# Nanobody design against UPF0201 protein HXX80_00190

The target is UPF0201 protein HXX80_00190 from a Nitrososphaerales archaeon.

Target sequence: MKVKPLNLPLTILIEAVVNPSEDSDKVKIAIQNLVEPVKPDFSQEDRMLKASTKEEKSLYHIYEQLRAKQTLAVARRILLEHTTGDGTWLIFNKQAAFVGVVNICEDERESPLGPIMLTIKSPYIGKFIDWLAPS

Starting nanobody, numbered sequentially along the chain: EVQLLESGGGLVQPGGSLRLSCAASGRLSRMTTVAWFRQAPGKERELVSEIFGVDVITYADSVKGRFTISRDNSKNTLYLQMNSLKPEDTAVYYCNAIRYRSRIALDYWGQGTLVTVSS

Predicted starting complex, target first:
């Protein structure tokens, strides 16, 4: 699938809780699968794994999956509802991400070990939303 | 619920320095964004500086090179070092923290600390 580049400034934050029963390396793999081929630097504090990137390529797998699964309308609604200032966010099923599947959640309970949260900030957040999840 | 309490404001001469502190009752390491805002009399509240995620820092153009934001997660404290202060920096300074959760953004504000820069 061919991704039309956005070419706008973005900062992307990815976060997930690492529960005591979980292996932090497996949670890193789940995040890496969502943002491939980008390999973000991770930090972990207070059982929260965080990674950030400014590379839009980190969103290309999500971009393709939203179209392949025909979930653009749901994604757009969520992104618009979550817009605050120049930021917005989505949450994803952590276990699905571990096996390379992009599964947007509306509720954190849809991901039994907590979701992966992806927060996007841009001065052009509206154009970002139109790019990722057009109407 | 997270409570934010600012301190370190006061009266200072032009060219002087102040360090503002914001003590948090919750874990700042779990916040998506921590920030300082200010509101001068008769003006709207404006962003001074923020930390997004771990270390992505933004400054308002008017304070670049003079102000430094920092965070000490072990003390749950956000700081603003203000150097080369100008009368135009006179304002109430507010600590802000945002945590995005599932369906909502949790937006916390302190009550503010007054900074006055005058001869």
């Amino acid at each position: 699938m061919k991704v039309k580049p956005l070419n706008l400034p973005l900062t992307i934050l990815i976060e997930a809780v690492v529960n005591p029963s979980e292996d932090s390396d497996k949670v890193k793999i789940a995040i890496q699968n969502l943002v491939e081929p980008v390999k973000p630097d991770f930090s972990q504090e207070d059982r929260m794994l965080k990674a950030s990137t400014k590379e839009e390529k980190s969103l290309y797998h999500i971009y393709e999956q939203l179209r392949a699964k025909q979930t653009l309308a749901v994604a757009r609604r969520i992104l618009l509802e979550h817009t605050t200032g120049d930021g917005t966010w989505l949450i994803f099923n952590k276990q699905a991400a571990f096996v390379g599947v992009v599964n947007i959640c509306e509720d954190e309970r849809e991901s039994p070990l907590g979701p992966i949260m992806l927060t996007i900030k841009s001065p052009y957040i509206g154009k970002f939303i139109d790019w990722l999840a057009p109407s | 619920e997270v409570q934010l309490l600012e301190s370190g404001g006061g009266l200072v001469q032009p060219g002087g320095s102040l360090r503002l502190s914001c003590a948090a009752s919750g874990r700042l390491s779990r916040m998506t964004t921590v920030a300082w805002f200010r509101q001068a009399p008769g003006k709207e509240r404006e962003l001074v500086s923020e930390i997004f995620g771990v270390d992505v820092i933004t400054y308002a153009d008017s304070v670049k090179g003079r102000f430094t934001i920092s965070r000490d997660n072990s003390k749950n404290t956000l700081y603003l070092q203000m150097n080369s202060l100008k009368p135009e920096d006179t304002a109430v300074y507010y600590c802000n923290a945002i945590r995005y959760r599932s369906r909502i953004a949790l937006d916390y504000w302190g009550q503010g600390t007054l900074v006055t820069v005058s001869s």

All structures and binding changes here are computer predictions, not measurements.

## 1. S29K and G53V

In the binder's CDR1, S29 lies against target E45 and hydrogen-bonds to D46 and, through its backbone, to K50. G53 in CDR2 only grazes target L13.

The calculation strongly disfavors this mutant, and the starting design remains the parent sequence. No reliable complex emerges. Lysine may be repelled by target K50, or valine may not fit where glycine sits, but the two effects cannot be separated.

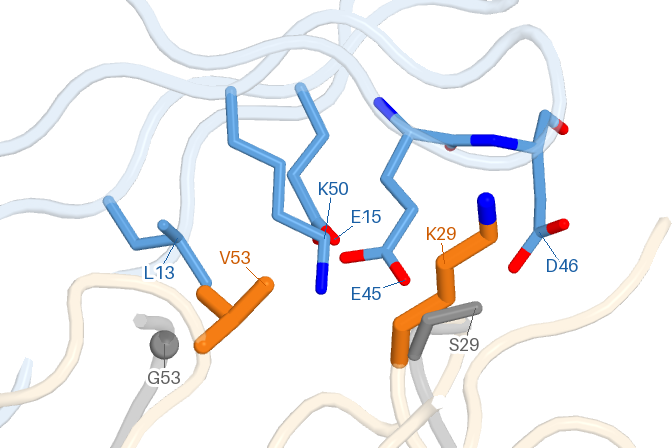
S29K and G53V overlaid on the parent's pose near target L13, E45, D46 and K50, with old side chains gray, new ones orange and target residues blue. In every panel, a dashed line is a polar contact in that particular model; the description keeps to bonds found in a majority of the models.

## 2. R103G

Binder R103, in CDR3, forms a salt bridge with target D107, rests against E106 and hydrogen-bonds to its backbone.

Predicted affinity is lower, so the swap is dropped. The mutant's placement on the target is uncertain. Glycine probably costs the loop a positive charge that suits this acidic patch, and may also make it floppier.

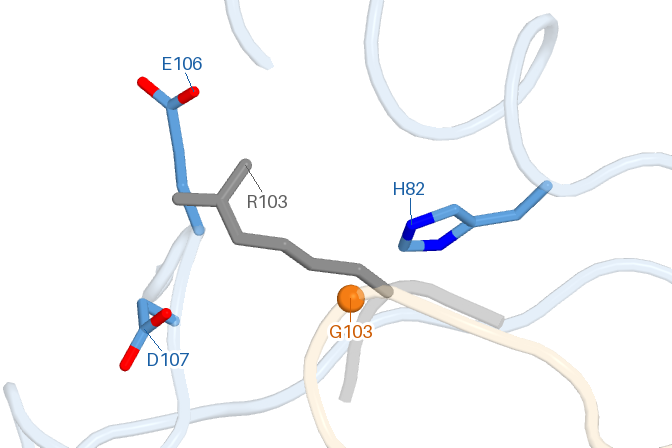
R103G beside target H82, E106 and D107.

## 3. V54L

V54 in the binder's CDR2 leans on target K50.

The mutant is predicted to bind more weakly, and valine stays. With no dependable pose, the reason is tentative: leucine is also hydrophobic, but it branches farther from the backbone and may be the wrong shape here.

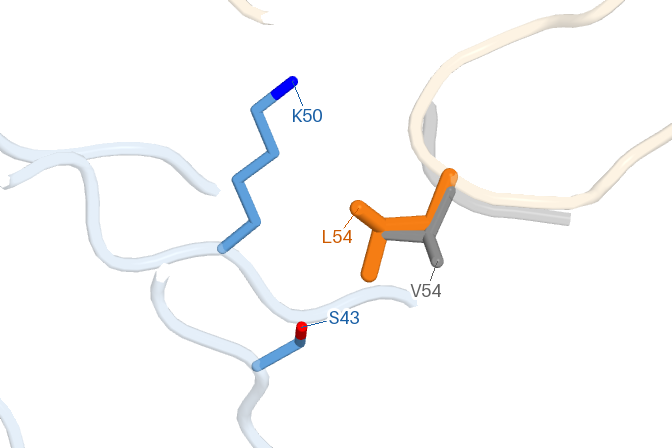
V54L next to target S43 and K50.

## 4. V54I and V56D

Both swaps are in CDR2, where binder V54 touches target K50 and binder V56 touches target T11.

The calculation favors the pair, which becomes part of the parent sequence. I54 now reaches target S43 and A51 as well as K50. D56 keeps the contact with T11, adds a hydrogen bond to it and forms a salt bridge with target K54.

Isoleucine, unlike leucine, keeps valine's branching close to the backbone while adding a carbon, which may fill the site better. Aspartate plausibly suits its polar, positively charged neighbors. Either swap or both could account for the gain.

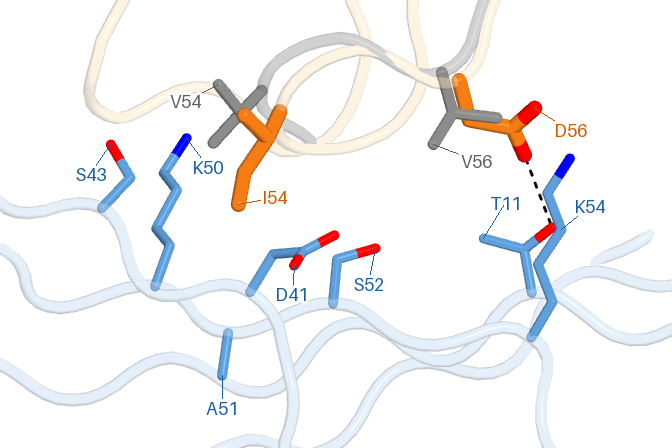
V54I and V56D among target T11, S43, K50, A51 and K54.

## 5. I98V

Binder I98, in CDR3, has no consistent contact with the target.

The swap is predicted to be harmless but brings no clear benefit, so the parent keeps isoleucine. V98 makes no lasting contact either, and trimming a carbon away from the interface probably matters little.

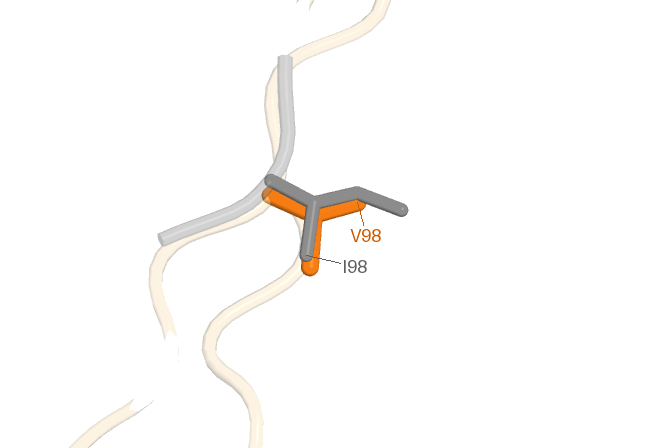
I98V, with no target residue close enough to be drawn.

## 6. F52S

The ring of binder F52, in CDR2, lies across target strand residues T11, L13, T119 and K121.

Predicted affinity is far lower, and phenylalanine is retained. The model cannot settle on a bound arrangement. A small polar serine presumably leaves bare the surface that the ring covers, including L13 and the hydrocarbon stem of K121.

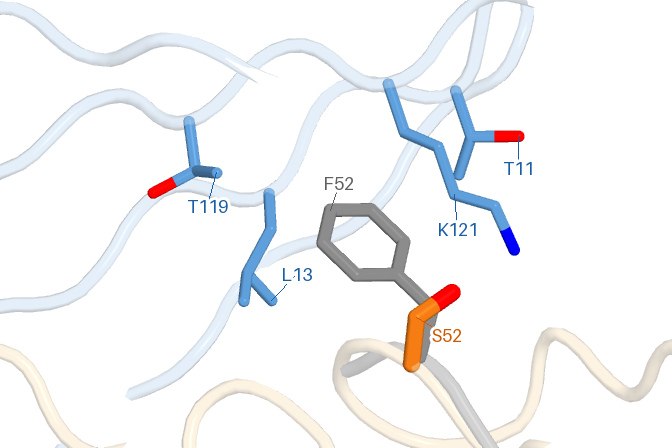
F52S overlaid on the parent's pose with target T11, L13, T119 and K121.

## 7. F52W and I104W

Binder F52 covers target T11, L13, T119 and K121, while I104 in CDR3 just brushes target W89.

Together the swaps are predicted to be harmful, and neither is kept. W52 preserves the old contacts and adds target I120, W104 still only skims W89, and binder D56 gains a salt bridge with target K121. These contacts do not explain the decline. Either tryptophan may be too bulky for its position.

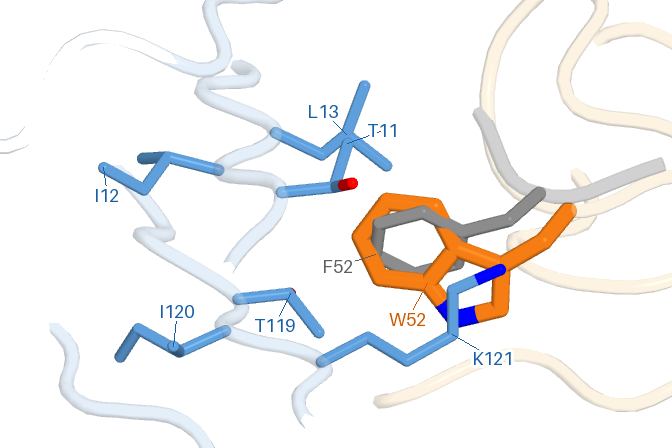
F52W against target T11, L13, T119, I120 and K121.

## 8. D56L and Y100F

Binder D56 hydrogen-bonds to target T11 and pairs with target K54. Y100 in CDR3 nestles against target T84, W89, M117 and T119.

This mutant is predicted to bind much more weakly, leaving the parent sequence unchanged. It yields no trustworthy pose. Leucine cannot make aspartate's polar interactions, and phenylalanine lacks tyrosine's hydroxyl. Since earlier designs dock with a nonpolar valine at 56, lost polarity there seems an incomplete explanation, though neither swap is isolated.

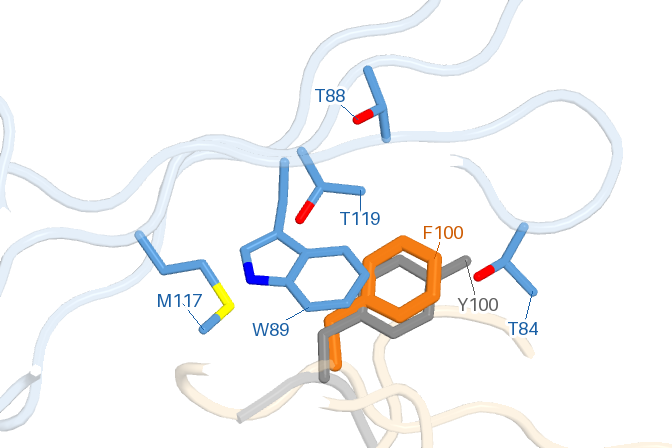
Y100F near target T84, W89, M117 and T119.

## 9. G53N and R103I

Binder G53 lightly touches target L13 and K50, and binder R103 has a salt bridge with target D107.

The pair is heavily disfavored by the calculation and is discarded. No convincing complex is found. Isoleucine gives up the charge pairing, as glycine did in mutant 2, and asparagine may crowd CDR2. This mutant alone cannot show which matters more.

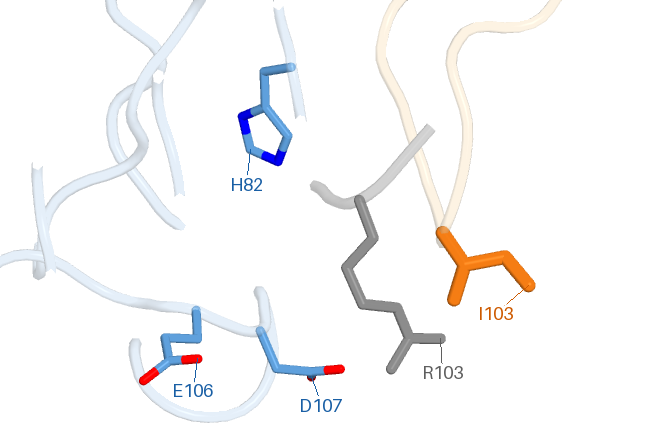
R103I overlaid on the parent's pose beside target H82, E106 and D107.

## 10. S29F and I104G

Binder S29 contacts target E45 and hydrogen-bonds to D46 and K50. Binder I104 makes only glancing contact with target W89.

Predicted affinity is higher, and both swaps enter the parent sequence. F29 gives up the bond to D46 but keeps the backbone bond to K50 and spreads over target S43, E45, M48 and K50. G104 remains marginal to the interface, and binder S102 loses a backbone hydrogen bond to target W89.

The ring probably helps by covering methionine and the nonpolar parts of nearby side chains. Glycine may also let CDR3 settle differently, so the credit cannot be assigned to one swap.

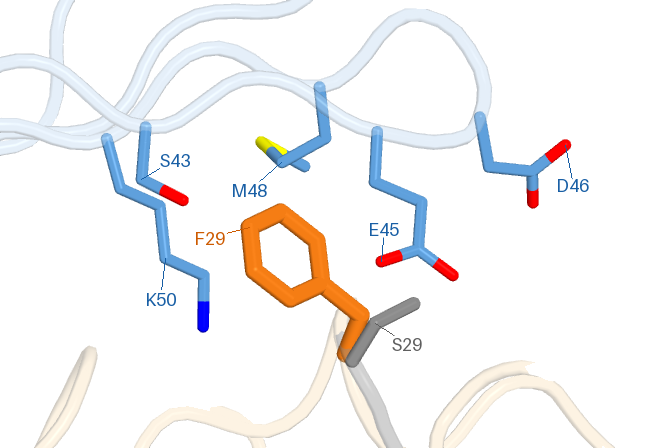
S29F with target S43, E45, D46, M48 and K50.

## 11. R101S

In the current parent, binder R101 in CDR3 hydrogen-bonds through its backbone to target W89.

The swap is predicted to be very harmful, and arginine stays. The binder shifts, leaving S101 in only faint contact with target W89 and M117. Over in CDR1, F29 loses target S43 and M48, and M31 loses its backbone bond to target K50.

Serine could in principle make the same backbone bond as arginine. The long, charged side chain may therefore help position the loop, perhaps through attraction to target E108, its salt-bridge partner in the starting design.

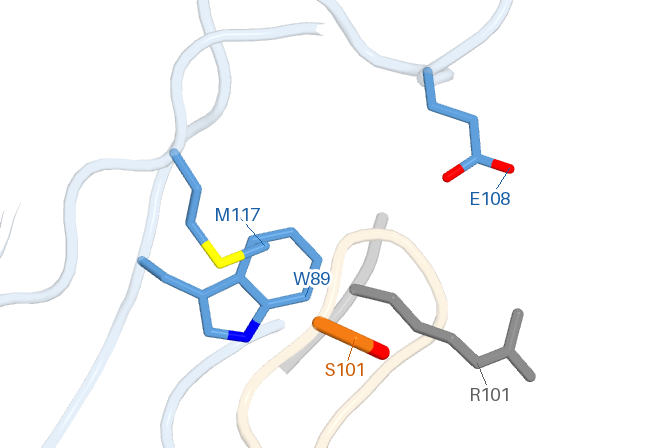
R101S near target W89, E108 and M117.

## 12. Y100G and S102T

Binder Y100 sits against target T84, W89, M117 and T119. Its CDR3 neighbor S102 touches target D107 and E108 and makes a backbone hydrogen bond to H82.

Predicted binding is far weaker, so neither swap carries forward. The binder has no well-defined position. Removing the aromatic ring from a largely hydrophobic patch is the likelier cause, although threonine's extra methyl could also interfere.

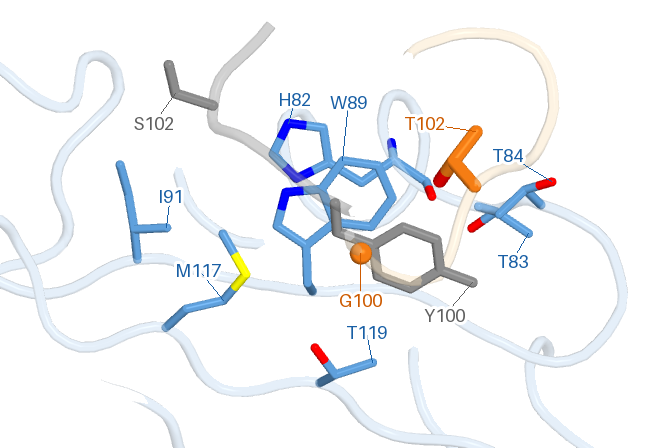
Y100G and S102T overlaid on the parent's pose near target H82, T84, W89, M117 and T119.

## 13. G53N

Binder G53, between F52 and I54, is in slight contact with target L13 and K50.

The calculation strongly disfavors asparagine on its own, and glycine is kept. No credible pose results, which suggests that this swap could have been enough to undermine mutant 9. Valine here was also part of a strongly disfavored pair. The position may lack room for a side chain or need a backbone bend that glycine adopts most easily.

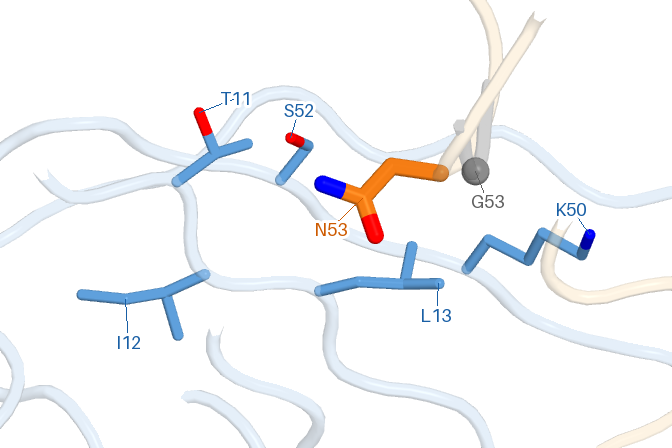
G53N overlaid on the parent's pose near target T11, L13, K50 and S52.

## 14. R30D

Binder R30, in CDR1, forms a salt bridge with target D46 and hydrogen-bonds to its backbone.

The mutant is predicted to bind more tightly and becomes the parent sequence. D30 loses both links to D46 and instead rests against target M48. The contacts offer no clear reason for the gain. An exposed salt bridge may be worth little here, and the shorter side chain may let CDR1 sit more comfortably.

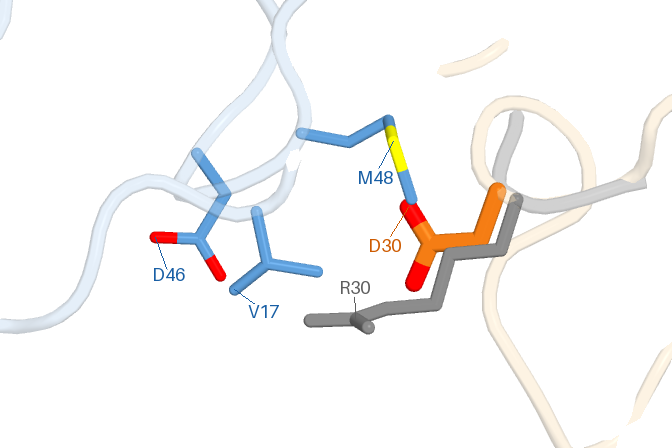
R30D beside target V17, D46 and M48.

## 15. F29S and I54V

These swaps restore two starting residues. Binder F29 spans target S43, Q44, E45, M48 and K50, and binder I54 meets target S43, K50 and A51.

Predicted affinity is much lower, and the parent sequence stands. The model no longer places the binder with any certainty. Both swaps shrink side chains around target S43 and K50, so later designs may depend on that shared packing, though the share of each is unknown.

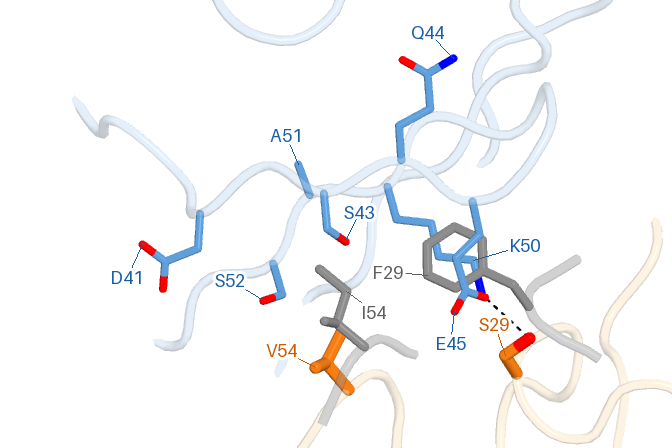
F29S and I54V near target S43, Q44, E45, K50 and A51.

## The resulting design

The best design is mutant 14, which carries S29F, R30D, V54I, V56D and I104G. Its interface is modelled with confidence, and its predicted affinity is far higher than that of the starting nanobody.

Final sequence: EVQLLESGGGLVQPGGSLRLSCAASGRLFDMTTVAWFRQAPGKERELVSEIFGIDDITYADSVKGRFTISRDNSKNTLYLQMNSLKPEDTAVYYCNAIRYRSRGALDYWGQGTLVTVSS

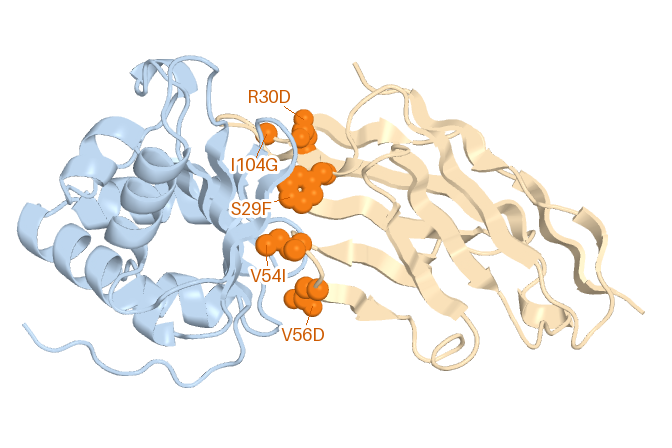
The whole final complex, with the target pale blue, the binder pale orange and side chains that differ from the start as orange spheres.

## What the target wants from a binder

The predictions favor aromatic and hydrophobic cover for the target's strands. Binder F52 lies over target T11, L13, T119 and K121, and binder Y100 over target T84, W89, M117 and T119. The patch around target S43, M48 and K50 appears to suit a ring at binder position 29 and isoleucine at 54, though both arrived with partner swaps.

Polar contacts frame this packing. Binder D56 hydrogen-bonds to target T11, and binder E50 pairs with target K121. The backbones of binder F29 and M31 bond to target K50, while those of R101 and S102 bond to target W89 and H82. The calculation prefers arginine to serine at 101 and aspartate to arginine at 30. It also prefers arginine to glycine at 103 in the starting design, although R103 has no steady contact in the final complex.

The predictions argue against replacing binder G53, shrinking the aromatic anchors, putting leucine at 54 or placing tryptophans at both 52 and 104. Extra contacts alone do not guarantee higher predicted affinity against this target.